The starting design was a nanobody modelled against a bacterial EthD domain-containing protein, with its three binding loops spread over a helical stretch and a neighbouring strand.

Target sequence: MARLLVMYRTPEDGTAFDRHYADTHIGLAAKMPGLRSYEISEGAVATPGGPADYRLVAILRFDDMAALKAALSSPEGQAAVEDVGRFATGGVDIYMFDDRPAQA

Starting binder sequence: QLQLVESGGGLVQPGGSLRLSCEASGFRLSIFAMGWYRQAPGKQRELVAFIKRAGSTNYADSVKGRFTISRDNAKNTVYLQMNSLRPEDTAIYYCAANFNDDPDRPDYWGKGTPVTVSS

Residues are numbered sequentially along each chain, not by an antibody scheme. The binder's CDR1 lay against the helical surface around target Gln78 and Glu82, CDR2 reached Val84, Gly85 and Thr89, and CDR3 ran alongside Gly91 to Ile94. All structures and binding outcomes were computed, and none was measured.

## Mutant 1: R28G

Binder Arg28, in CDR1, formed a salt bridge with target Glu82. After R28G, predicted binding deteriorated sharply. The mutant could not be placed reliably on the target, perhaps because glycine both removed the charge pair and loosened the loop.

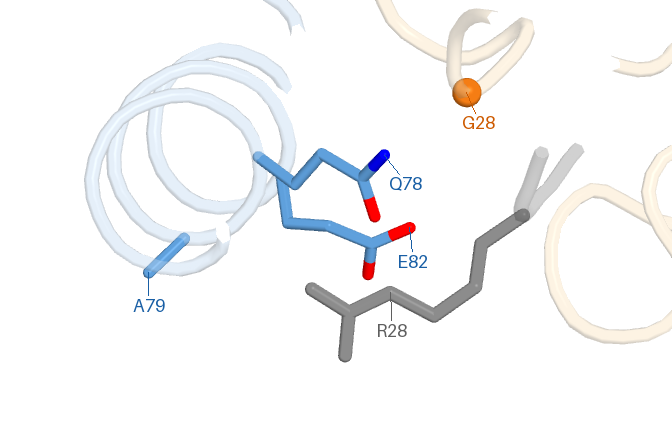
R28G is shown near target Gln78, Ala79 and Glu82, with the old side chain gray, the new residue orange and the target's residues blue. Dashes in these pictures mark polar contacts in a single prediction; only those that persist from model to model count as bonds in the text.

## Mutant 2: F99W

F99W enlarged binder Phe99, a CDR3 residue that only grazed target Val92 and Ile94. The computed effect on binding was favorable, and this mutant became the best design so far. Trp99 rested against target Val81, while binder Arg28 gained a backbone hydrogen bond to target Gln78. The larger ring probably reached a hydrophobic surface that phenylalanine had left uncovered.

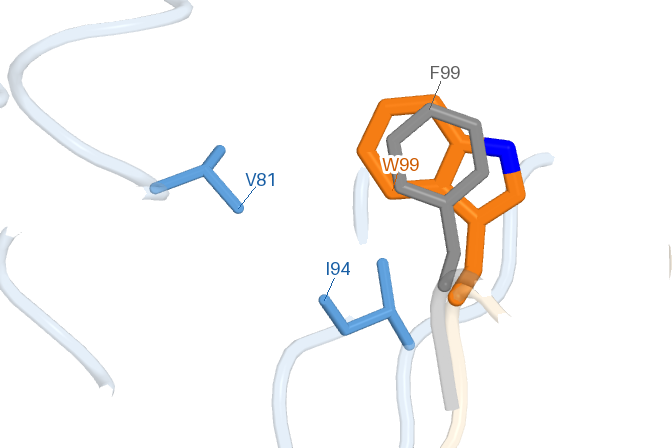
F99W is shown with target Val81 and Ile94.

## Mutant 3: S30I

Binder Ser30, in CDR1, touched target Glu82 and hydrogen-bonded to it. With S30I in place, the nanobody was predicted to bind far worse than the best design so far. Ile30 still touched Glu82 but made no hydrogen bond, suggesting that nonpolar contact was a poor substitute beside a carboxylate.

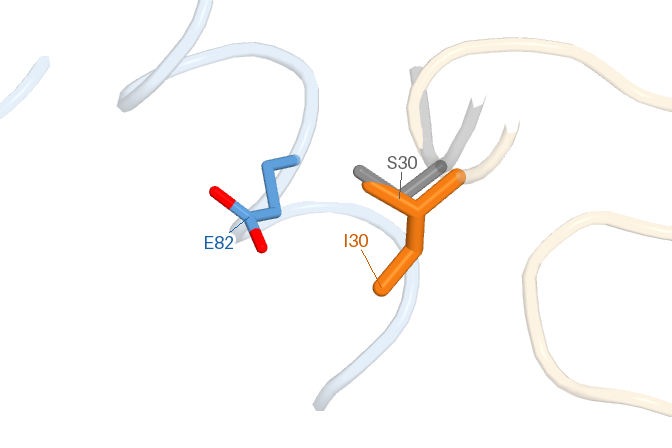
S30I is shown with target Glu82.

## Mutant 4: S30N

S30N exchanged the same serine's hydroxyl, the partner of target Glu82, for an amide. Introducing it gave much looser modelled binding, with no dependable arrangement of the complex. Asparagine can also donate hydrogen bonds, so serine's short reach and small size may have mattered as well as its polarity.

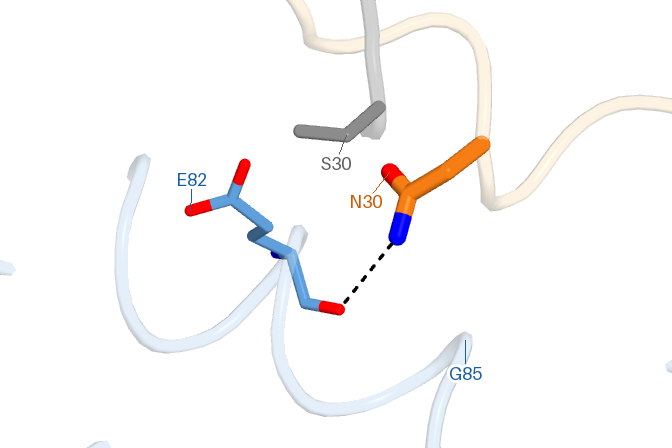
S30N is shown with target Glu82 and Gly85.

## Mutant 5: D101S

Binder Asp101, in CDR3, lay against target Gly91 and hydrogen-bonded to the Val92 backbone, partly through its own main chain. The D101S mutant was expected to bind much more weakly than the best design so far. Its position on the target was uncertain. Since serine retains the same main-chain groups, the aspartate side chain probably helped secure this pairing.

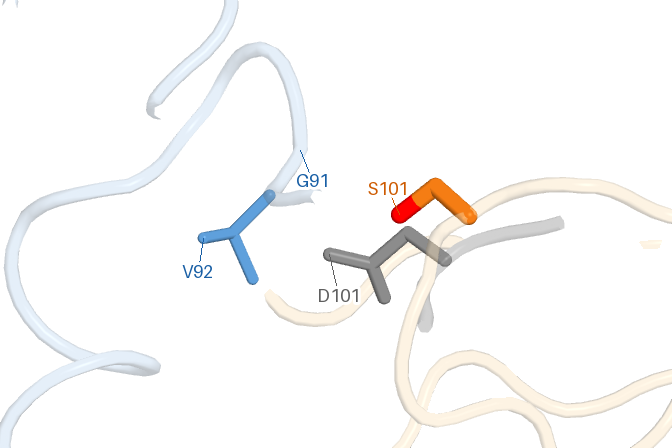
D101S is shown with target Gly91 and Val92.

## Mutant 6: D101P

D101P put proline at the same contact with target Gly91 and Val92. Computed binding deteriorated greatly, and no trustworthy complex emerged. Proline lacks both the carboxylate and a backbone amide hydrogen, which likely made it a poor partner for the target strand.

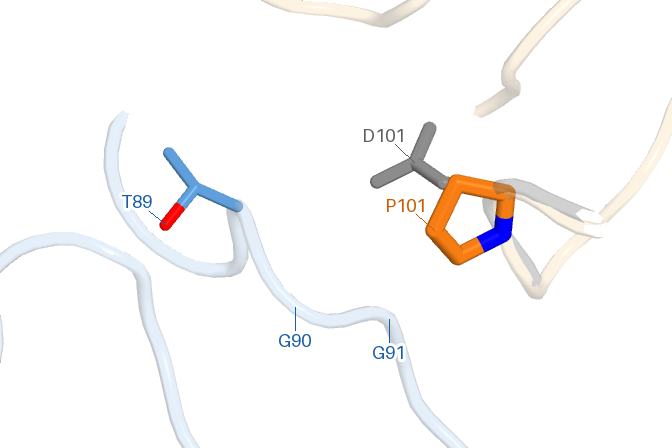
D101P is shown with target Thr89, Gly90 and Gly91, the old binder laid onto the new pose.

## Mutant 7: R53I

R53I replaced binder Arg53, a CDR2 residue resting on target Val84. The predicted effect was strongly detrimental. With no reliable placement, the contacts offered no explanation, although branched isoleucine may have fitted poorly where a long, flexible side chain had lain.

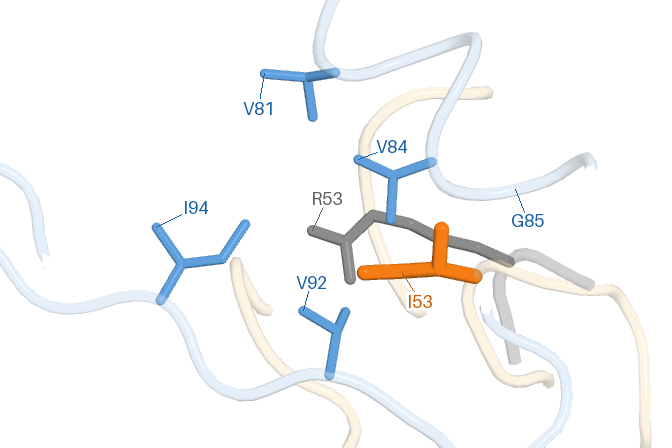
R53I is shown with target Val81, Val84, Gly85, Val92 and Ile94.

## Mutant 8: S30W

S30W put a large aromatic ring where binder Ser30 hydrogen-bonded to target Glu82. With this replacement, the nanobody was modelled as binding far worse, and its orientation was unresolved. As with isoleucine and asparagine, the loss of a compact hydrogen-bond donor was a plausible cause.

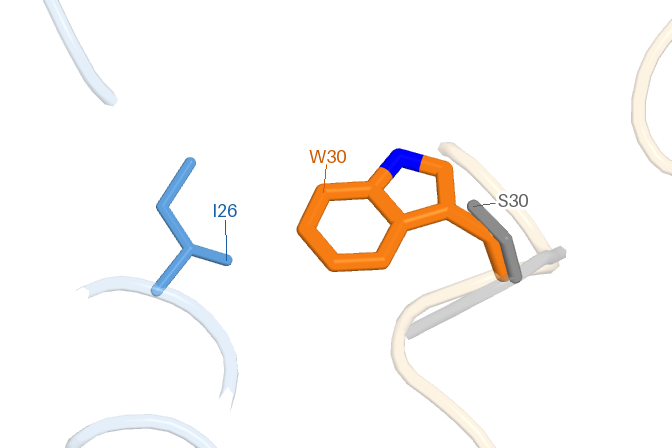
S30W is shown with target Ile26, the old binder superimposed on the new pose.

## Mutant 9: R53Y

R53Y placed tyrosine where binder Arg53 met target Val84. This mutant was expected to bind far more weakly than the best design so far, which still carried only F99W. It gave no convincing complex. Neither an aliphatic nor an aromatic residue had substituted for arginine, hinting that its charge or flexibility mattered.

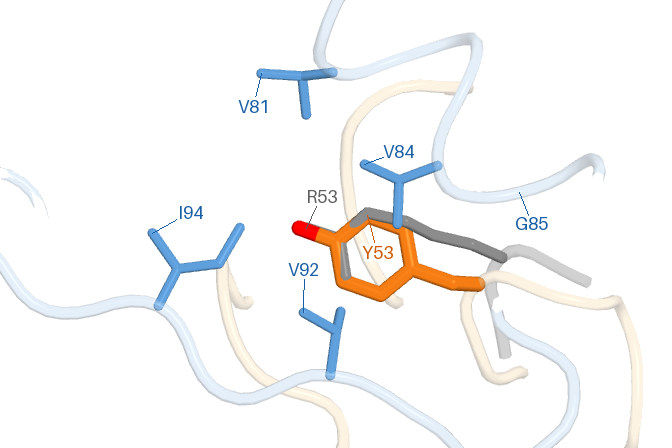
R53Y is shown with target Val81, Val84, Gly85, Val92 and Ile94.

## Mutant 10: F27L

Binder Phe27, in CDR1, lay against target Ser73 and Gln78. Introducing F27L gave tighter predicted binding, and the replacement was carried forward with F99W. Leu27 touched the same two residues, so the contacts did not explain the gain. The smaller side chain may simply have fitted the helical surface more easily.

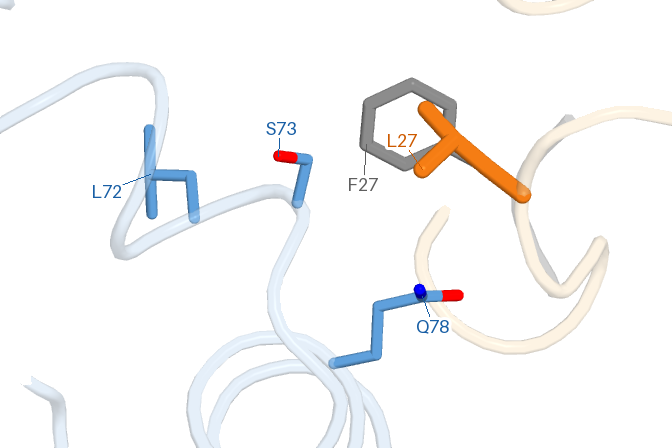
F27L is shown with target Leu72, Ser73 and Gln78.

## Mutant 11: A54D

In the best design so far, binder Ala54 of CDR2 touched target Thr89. After A54D, modelled binding deteriorated severely, and the binder had no well-defined position. A larger, charged group was probably hard to accommodate where a methyl had sat against the target loop.

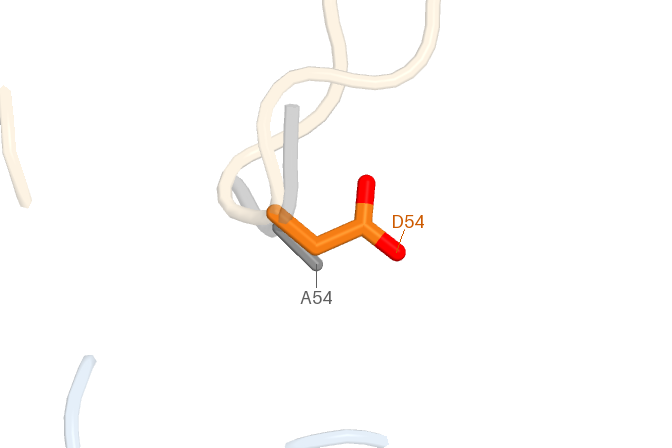
A54D is shown with the old binder laid onto the new pose and no target residue close enough to draw.

## Mutant 12: R28E

R28E reversed the charge of binder Arg28, which paired with target Glu82 and met Gln78 through packing and a backbone hydrogen bond. The computed effect was highly detrimental. The new contacts could not be established, but turning attraction to Glu82 into repulsion was a likely cause.

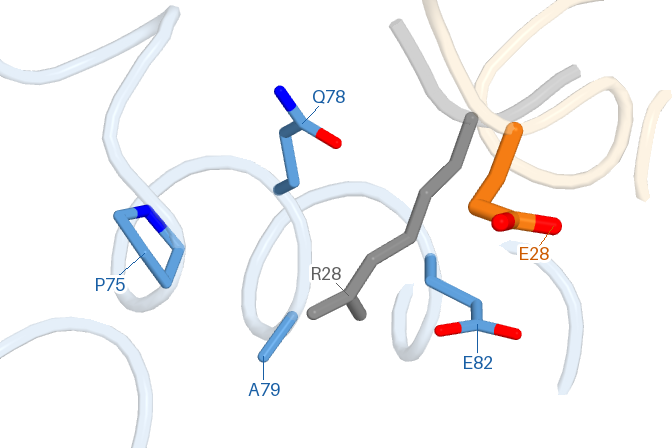
R28E is shown with target Pro75, Gln78, Ala79 and Glu82.

## Mutant 13: N100S

Binder Asn100, in CDR3, touched target Asp93 and hydrogen-bonded to the Ile94 backbone. With N100S in place, the nanobody was predicted to bind better, and the replacement joined the best design so far. Ser100 kept the hydrogen bond but gave up the Asp93 contact. Elsewhere, binder Arg105 gained packing and a hydrogen bond with target Tyr95, while binder Lys52 came near the like-charged target Arg9. The shorter side chain may have let CDR3 settle along the strand, outweighing any repulsion.

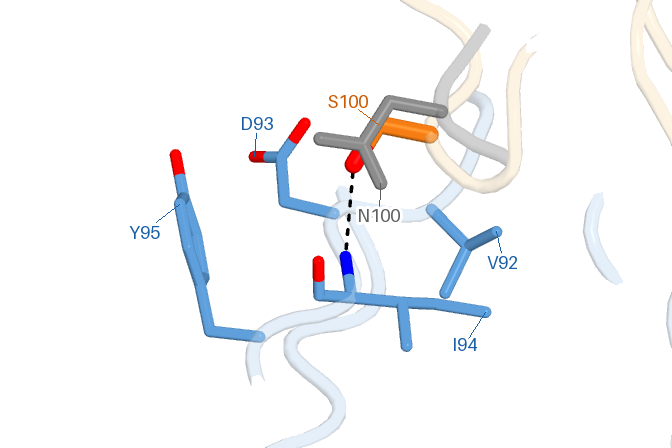
N100S is shown with target Val92, Asp93, Ile94 and Tyr95.

## Mutant 14: A54N

Binder Ala54 now rested on target Gly85. The A54N mutant was expected to bind more weakly than the best design so far. Asn54 only brushed target Gly85 and Thr89, and binder Lys52 lost a hydrogen bond to the backbone of target Gly90. The added bulk may have nudged CDR2 out of position.

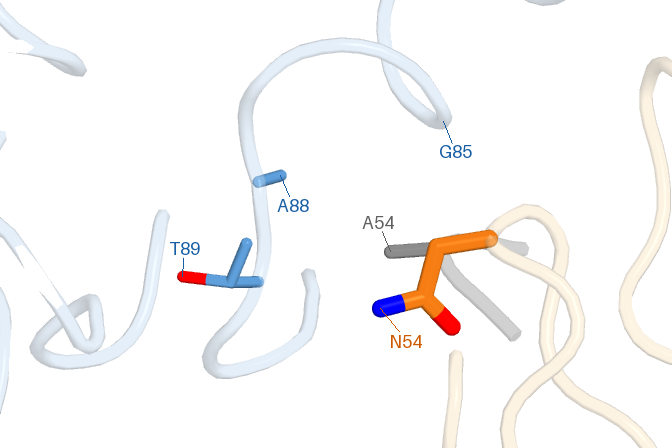
A54N is shown with target Gly85, Ala88 and Thr89.

## Mutant 15: A54G

A54G removed the methyl group of the same alanine, beside target Gly85. Introducing it gave looser computed binding. Gly54 scarcely reached Gly85, which, together with the aspartate and asparagine results, suggested a space suited to a single methyl.

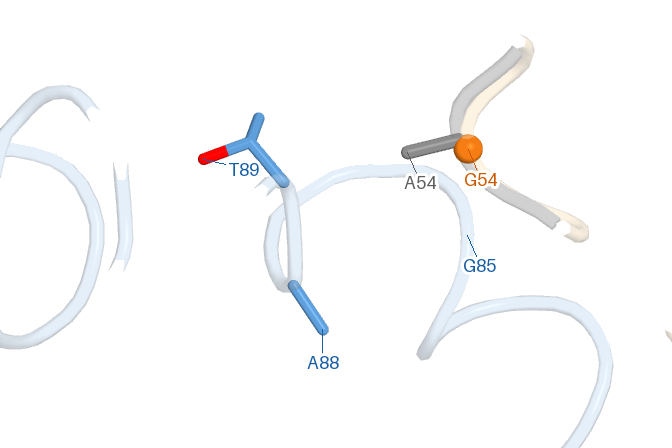
A54G is shown with target Gly85, Ala88 and Thr89.

## Mutant 16: R28L

R28L placed a hydrophobic side chain where binder Arg28 engaged target Gln78 and Glu82. Predicted binding deteriorated steeply, leaving no credible docking arrangement. Like glycine and glutamate, leucine could not supply the salt bridge, which pointed to the importance of the positive charge.

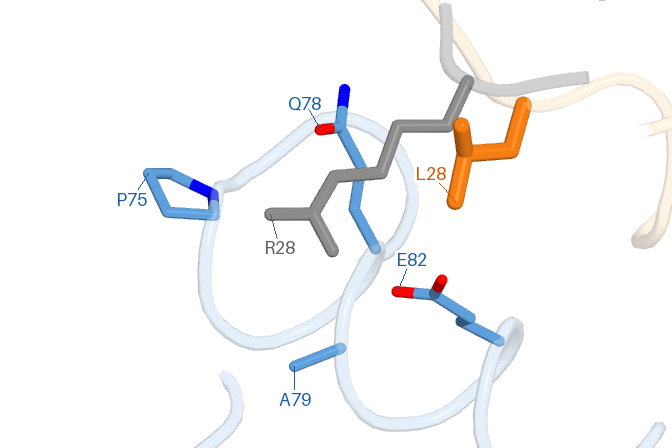
R28L is shown with target Pro75, Gln78, Ala79 and Glu82.

## The resulting design

The best design overall was F27L/F99W/N100S. It was predicted to bind far better than the starting design, and its interface was modelled with confidence.

Final binder sequence: QLQLVESGGGLVQPGGSLRLSCEASGLRLSIFAMGWYRQAPGKQRELVAFIKRAGSTNYADSVKGRFTISRDNAKNTVYLQMNSLRPEDTAIYYCAANWSDDPDRPDYWGKGTPVTVSS

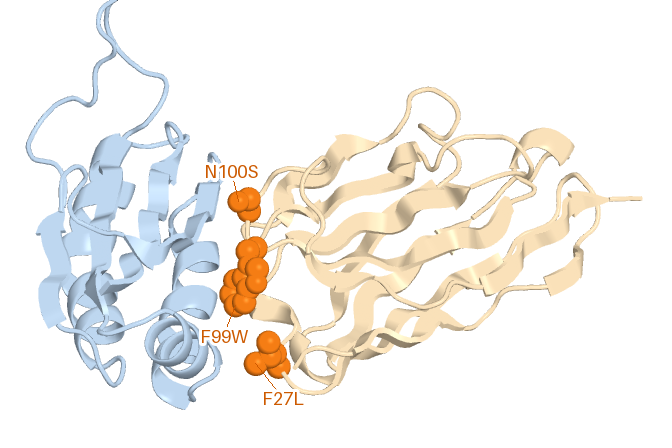
The whole final complex is shown with the target pale blue, the binder pale orange and the side chains that differ from the start as orange spheres.

Against this target, the predictions favored a binder that engaged both the helical surface and the adjacent strand. Target Glu82 was best served by a long, positive side chain at binder position 28 and a small hydroxyl at 30. Hydrophobic residues covered the surface nearby: binder Leu27 on target Ser73 and Gln78, Trp99 on Leu72 and Val81, and the unvaried Ile31 on Gln78, Val81 and Glu82. Along the strand, the models favored binder Ser100 and Asp101 hydrogen-bonding to the target backbone, with Arg105 reaching target Tyr95. In CDR2, they preferred flexible arginine at 53 and compact alanine at 54, beside target Val84 and Gly85.

The predictions argued against removing or reversing the charge at binder position 28, enlarging Ser30, putting isoleucine or tyrosine at 53, making Ala54 either larger or smaller, and exchanging Asp101 for serine or proline.